Design review of a nanobody against a Nocardia DUF3263 domain-containing protein

The surface covered by the starting nanobody lay mainly along a helical stretch near the N-terminus of the target, a DUF3263 domain-containing protein from Nocardia. It offered a mix of acidic and hydrophobic side chains. All structures here were predicted, and every statement about binding rests on computed assessments of those structures, not on measurement.

Target sequence, possibly a single domain of the protein: MNQMETELLEFAVAWAPYGGNDDEAFVRFGLSSVQFHARLLRLLHGPAAHVLTHATRAALHRQCSDRLRHVRYENDRPA

Starting nanobody: DVQLQASGGGSVQAGGSLRLSCVASQNISSFLLMGWYRQVPGSQRERVALIGSSLRLYAGSVEGRFTISRDNAKNSIYLQMNNLKPEDSAVYYCRADGVEAYWGQGTQVTVSS

Numbering runs sequentially along each chain and follows no antibody scheme. In the starting model, the binder's CDR2 residues Ser53, Ser54 and Leu55 hydrogen-bonded to target Glu10. Leu32 and Leu33 of CDR1 rested on target Glu10 and Val13, while framework Arg47 bonded to the backbone of target Ala14 and lay against Tyr18. Each mutant was made from the baseline, meaning the best design up to that point, and compared with it.

Given L33K/S54Y, the model expected greatly diminished binding, and the baseline stayed. Binder Leu33 had covered target Glu10, Val13 and Ala14, and Ser54 had touched Glu7 while bonding to Glu10. The mutant could not be placed reliably on the target. A charged lysine may have been a poor match for the nonpolar Val13 and Ala14, but this pair alone could not show which mutation was responsible.

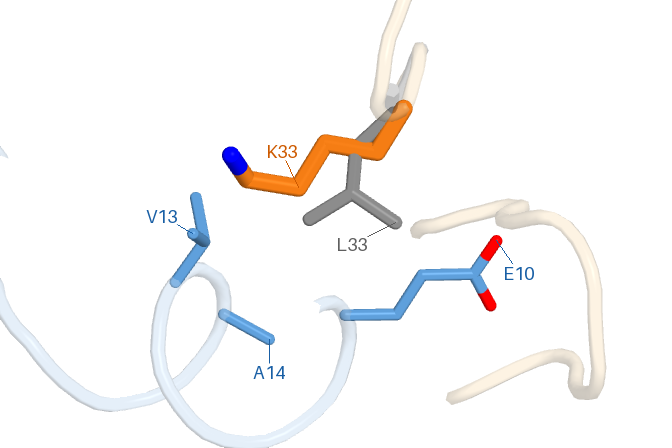
L33K laid onto the earlier design's pose near target Glu10, Val13 and Ala14, with the old side chain gray, the new one orange and target residues blue, as in all the close-ups. Only one of the repeated predictions is pictured each time, with dashes for its possible hydrogen bonds; the description keeps to bonds found in a majority of the models.

G52A/L57M was predicted to render the binder far less potent than the baseline, and was dropped. In CDR2, Gly52 had only grazed target Glu10, and Leu57 had rested against Trp15. No dependable complex emerged. An added methyl group might have crowded the loop beside Glu10, or flexible methionine might have fitted Trp15 less well.

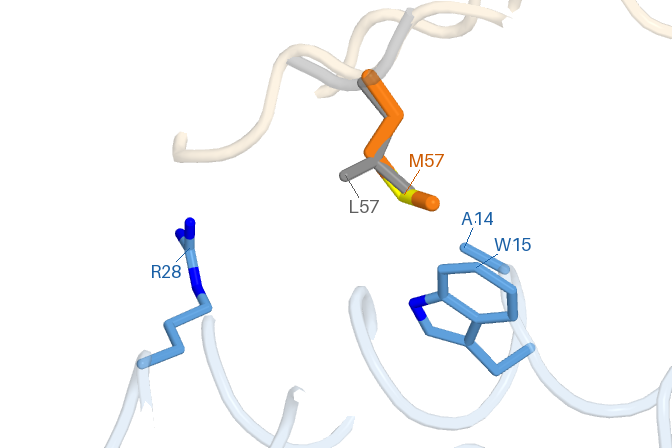
L57M with target Ala14, Trp15 and Arg28.

Mutant L50V/G98D showed sharply diminished predicted binding and was not kept. Binder Leu50 had sat against target Ala14, and Gly98 in CDR3 had brushed Val51 and Thr53. The model found no convincing placement. Valine may have been too short to reach Ala14, and aspartate added bulk and charge where there had been no side chain, so either could have contributed.

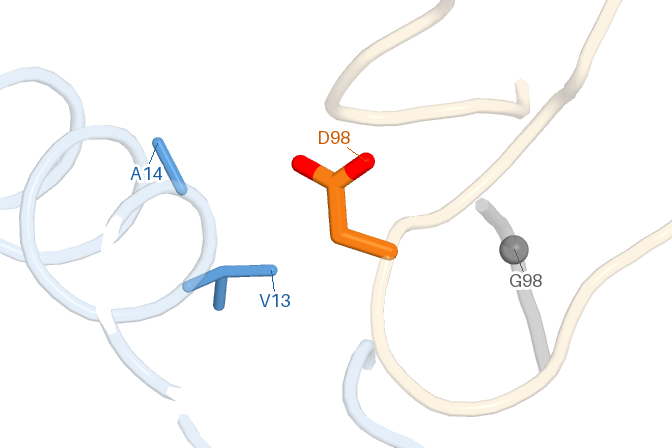
G98D laid onto the earlier design's pose, with target Val13 and Ala14.

With V99A/A101T in the binder, predicted binding went up, and this mutant became the baseline. In CDR3, Val99 had made only glancing contact with target Val51 and Thr53, whereas Ala99 formed a backbone-to-backbone hydrogen bond with Val51. Its neighbor Gly98 gained a similar bond with Thr53. Thr101 lightly touched Thr53, where alanine had made no lasting contact. A smaller residue at 99 plausibly let the two backbones approach, although the mutations shared the credit.

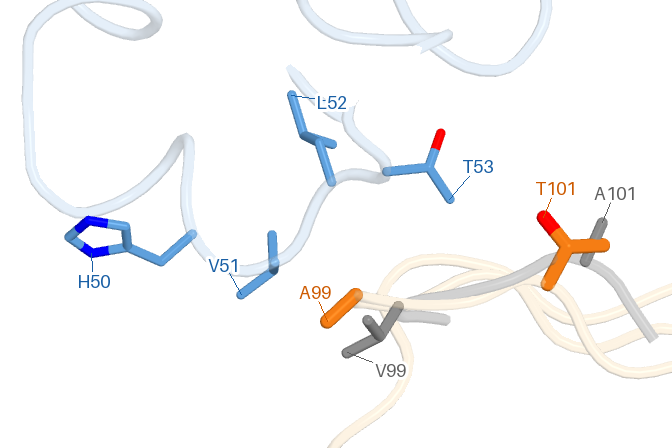
V99A/A101T with target His50, Val51, Leu52 and Thr53.

Given S54H/A99V, the model expected essentially unaltered binding, so the baseline was retained. Binder His54 extended beyond target Glu7 to Gln3 and Thr6 and kept the backbone bond to Glu10, but the side-chain bonds from positions 53 and 54 to Glu10 disappeared. Val99 lay against target Val51 without the backbone bond that alanine had made. Gains and losses may have canceled.

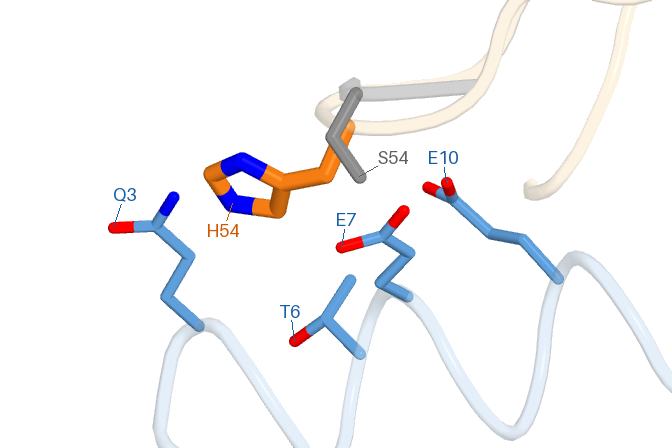
S54H with target Gln3, Thr6, Glu7 and Glu10.

L55A was expected to leave the binder much less potent than the baseline, and was discarded. Binder Leu55 had both bonded to target Glu10 through its backbone and pressed against it. With alanine, the model could not settle on a complex. Since alanine has the same backbone hydrogen-bonding groups, the loss pointed to the leucine side chain, which probably supplied nonpolar contact and held the loop in position.

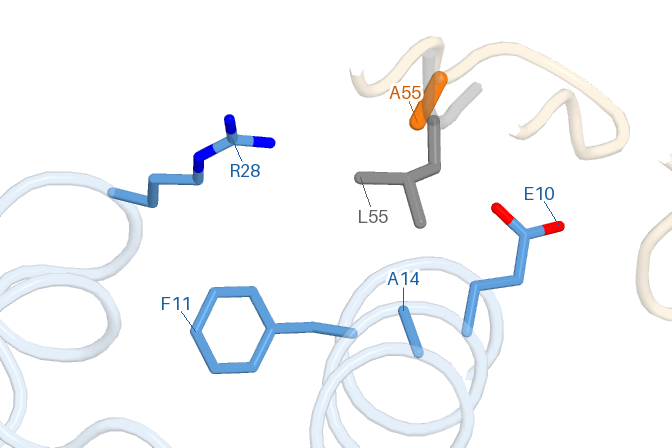
L55A with target Glu10, Phe11, Ala14 and Arg28.

For mutant L32H/T101I, modelled binding was heavily diminished, and the baseline stood. Binder Leu32 had by now been lying across target Leu9, Glu10 and Val13. His32 kept Val13 and reached Leu52 but gave up the other contacts, while Ile101 lost the light touch on Thr53. The side-chain bond from binder Ser54 to Glu10 and the backbone bond from Gly98 to Thr53 also went. A polar ring may have suited this largely hydrophobic patch poorly, though T101I could also have unsettled CDR3.

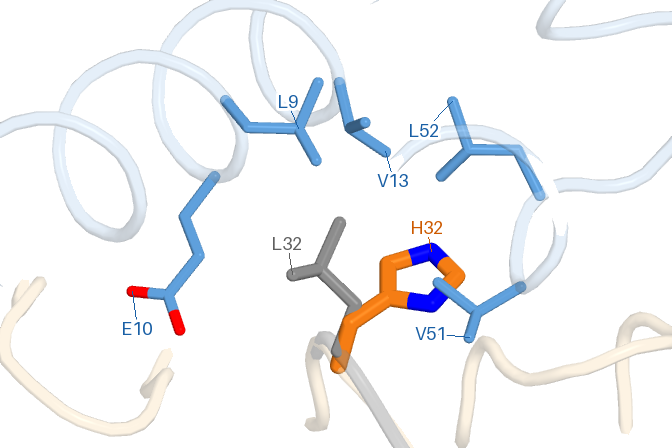
L32H with target Leu9, Glu10, Val13, Val51 and Leu52.

When S54T/L55E was made, predicted binding went down steeply, and the pair was set aside. Both binder positions had hydrogen-bonded to target Glu10, and the mutant had no trustworthy placement. Glu55 replaced a leucine with a negative charge next to that glutamate, making repulsion a reasonable suspect. The effect of threonine at 54 could not be separated.

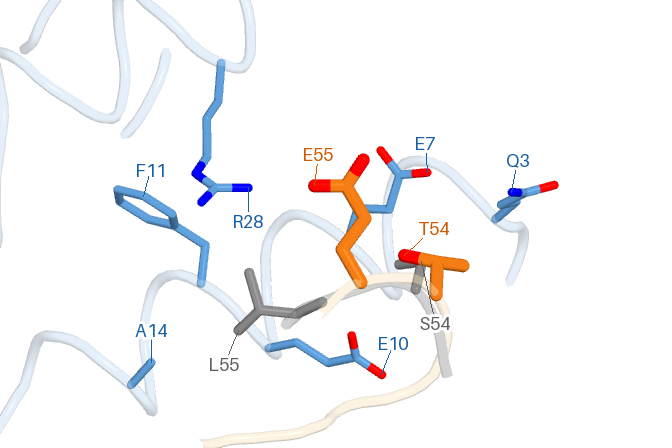
S54T/L55E laid onto the earlier design's pose, with target Glu7, Glu10, Phe11 and Arg28 among the residues drawn.

Given S54D, the model expected far weaker binding, and serine was kept. Binder Asp54 retained the backbone bond to target Glu10 but lost serine's side-chain bond and its contact with Glu7. A carboxylate placed between these glutamates would likely be repelled by both.

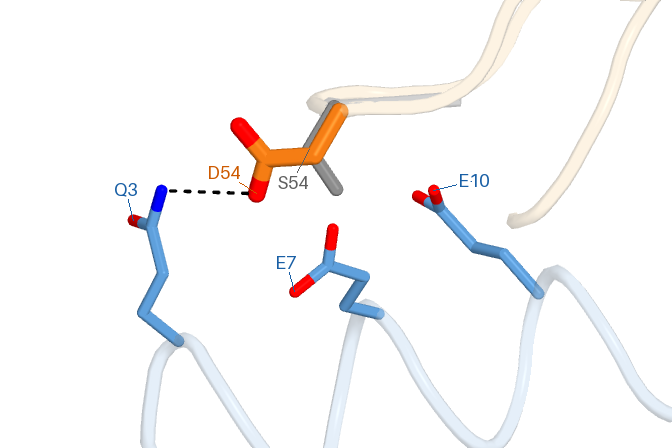
S54D with target Gln3, Glu7 and Glu10.

D97L was predicted to make the binder more potent than the baseline, and was carried forward. Neither aspartate nor leucine at this CDR3 position made persistent contact with the target, so the contacts did not explain the gain. Removing a negative charge near an acidic target, or changing the loop's preferred shape, remained possibilities only.

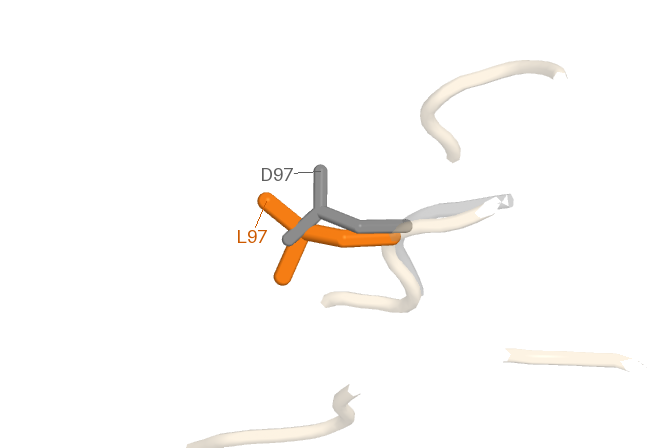
D97L, with no target residue close enough to be drawn.

Mutant S54Y showed greatly enhanced predicted binding and became the new baseline. Binder Ser54 had touched target Glu7 and bonded to Glu10 through its backbone. Tyr54 kept both interactions and spread onto Gln3 and Thr6, while the side-chain bond from binder Ser53 to Glu10 was lost. The broad, uncharged ring apparently covered enough of the helix to outweigh that loss. Histidine had reached the same residues without a net gain, but it was smaller and had come with A99V. The result also cast suspicion on L33K in the first mutant, although the baseline had changed since then.

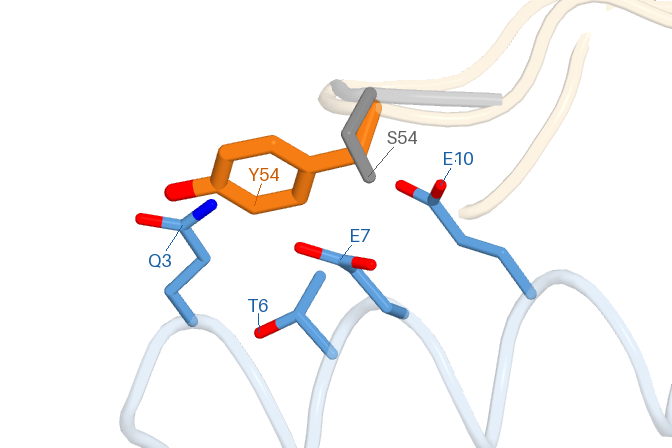
S54Y with target Gln3, Thr6, Glu7 and Glu10.

With Y54S/G98R, predicted binding fell a long way, and the baseline was unchanged. Binder Ser54 gave up target Gln3 and Thr6, while Ser53 recovered its side-chain bond to Glu10. Arg98 lost the backbone bond that glycine had made with target Thr53 and merely skimmed Val51, Leu52 and Thr53. Undoing the tyrosine could have accounted for much of the decline, so the separate cost of arginine was uncertain.

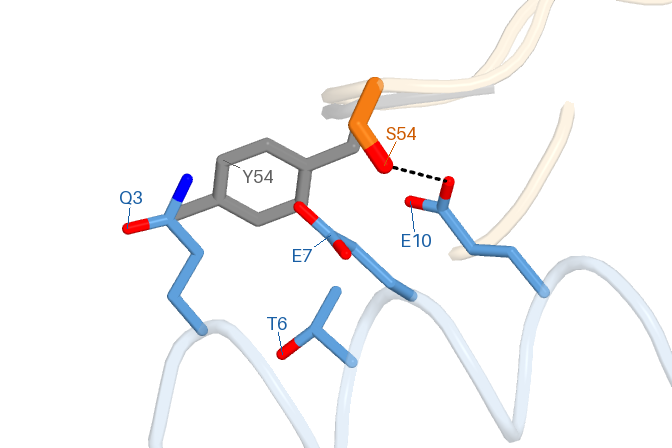
Y54S with target Gln3, Thr6, Glu7 and Glu10.

Given T101S, the model expected about the same binding, and threonine stayed. Both binder residues made only faint contact with target Thr53. Threonine's extra methyl group therefore seemed to contribute little at this edge of the interface.

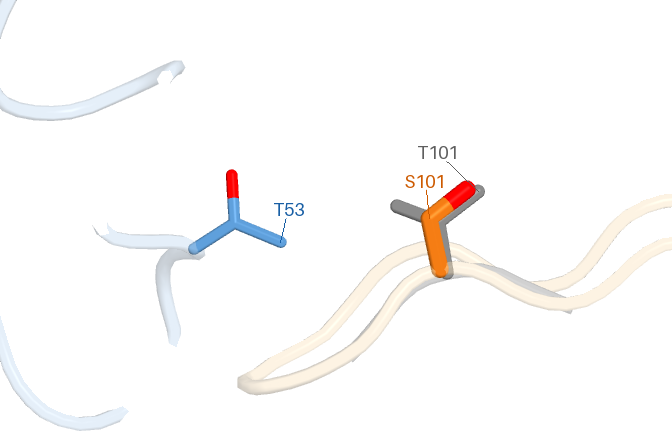
T101S with target Thr53.

A99S was predicted to leave the binder about as potent as the baseline, and was not adopted. Binder Ser99 made the same backbone-to-backbone bond with target Val51 as alanine had. This fitted the idea that a small side chain, polar or not, allowed the pairing, which had been absent with valine.

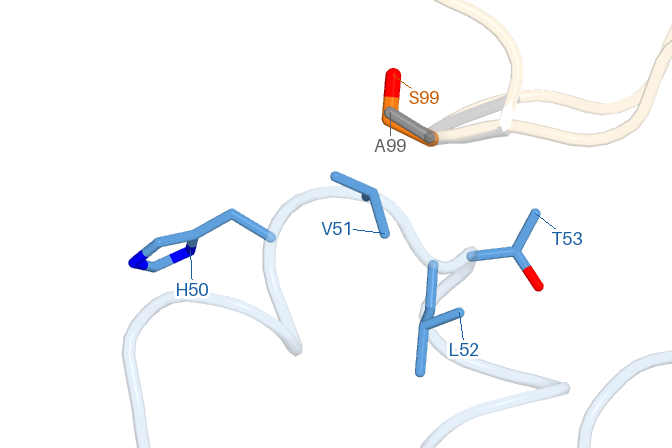
A99S with target His50, Val51, Leu52 and Thr53.

For mutant Y54A, computed binding was greatly diminished, and tyrosine was retained. Binder Ala54 still touched target Glu7 and bonded to Glu10 through its backbone, but it could not reach Gln3 or Thr6. The side-chain bond from binder Ser53 to Glu10 returned without making up the difference. This single mutation supported the view that the ring's coverage mattered more than that bond.

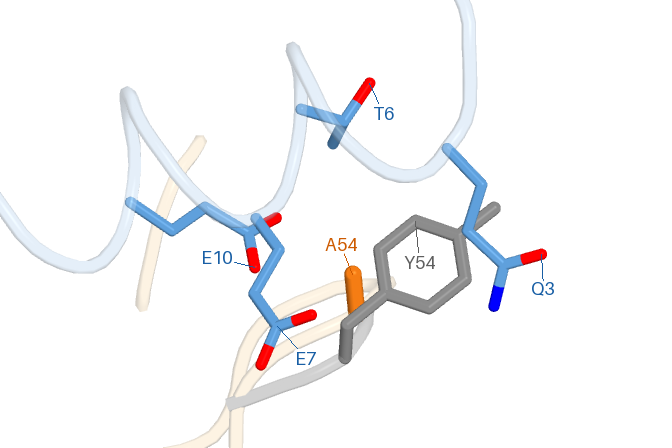
Y54A with target Gln3, Thr6, Glu7 and Glu10.

When S53T/L57I was introduced, predicted binding stayed roughly put, as did the baseline. Binder Thr53 preserved the backbone bond to target Glu10, and Ile57 rested on Trp15 as leucine had. These conservative mutations were probably tolerated because one interaction depended on the main chain and the other on a nonpolar side chain of similar size.

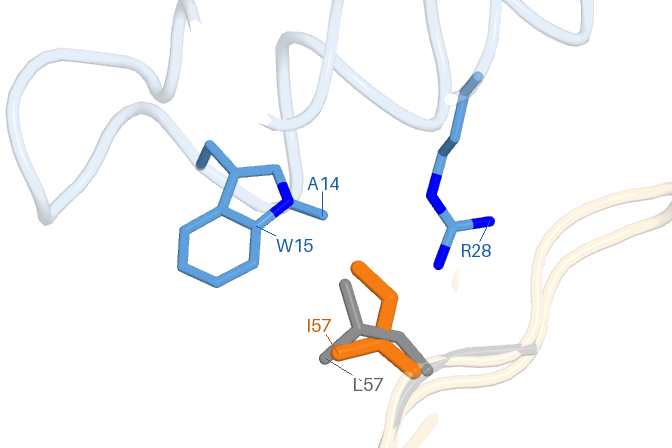
L57I with target Ala14, Trp15 and Arg28.

Given Y54D, the model expected severely diminished binding, and the mutant was rejected. Binder Tyr54 had spanned target Gln3, Thr6 and Glu7 while bonding to Glu10, and aspartate left no credible model of the complex. It removed the ring and put a negative charge beside the glutamates, which likely compounded the problem seen with S54D.

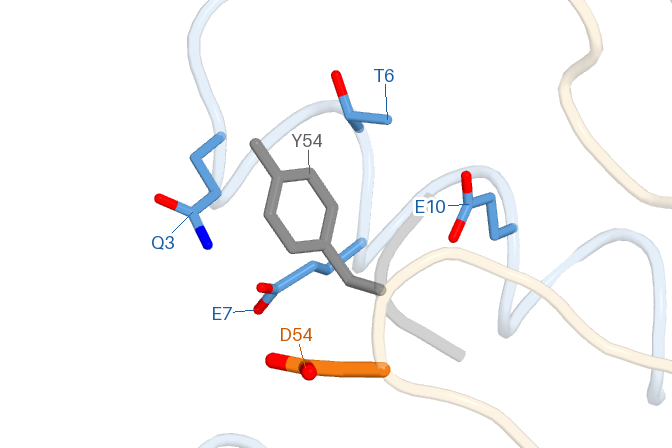
Y54D with target Gln3, Thr6, Glu7 and Glu10.

The best design overall carried S54Y/D97L/V99A/A101T. It was predicted to bind far better than the starting nanobody, with a confidently modelled interface.

Final nanobody: DVQLQASGGGSVQAGGSLRLSCVASQNISSFLLMGWYRQVPGSQRERVALIGSYLRLYAGSVEGRFTISRDNAKNSIYLQMNNLKPEDSAVYYCRALGAETYWGQGTQVTVSS

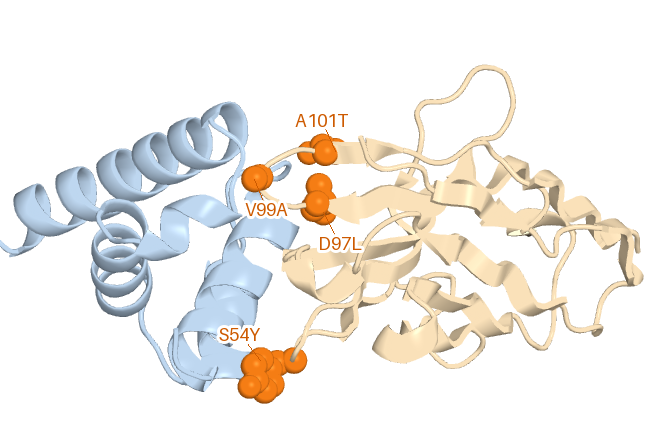
The whole final complex, with the target pale blue, the binder pale orange and the side chains that differ from the start as orange spheres.

The predictions favored a binder that held target Glu10 through the backbone of CDR2 positions 53 to 55, with leucine at 55 and tyrosine at 54 reaching across target Gln3, Thr6 and Glu7. Around that center, the best design kept leucines at 32, 33 and 50 over the patch formed by target Leu9, Val13 and Ala14, with Arg47 bonded to the Ala14 backbone. Those leucines were only changed in double mutants and Arg47 was never varied, so their individual importance remained open. Leucine or isoleucine at binder position 57 suited target Trp15.

In CDR3, the predictions favored glycine at 98 and alanine or serine at 99, which paired with the backbone of target Thr53 and Val51. Threonine or serine served at 101, and leucine was preferred to aspartate at 97 for reasons the contacts did not reveal. The clearest things to avoid were aspartate at 54 and cutting back Tyr54 or Leu55 to a small side chain. On the weaker evidence of paired mutations, the predictions also disfavored polar or charged replacements for Leu32, Leu33 and Leu55, and added bulk at Gly52 or Gly98.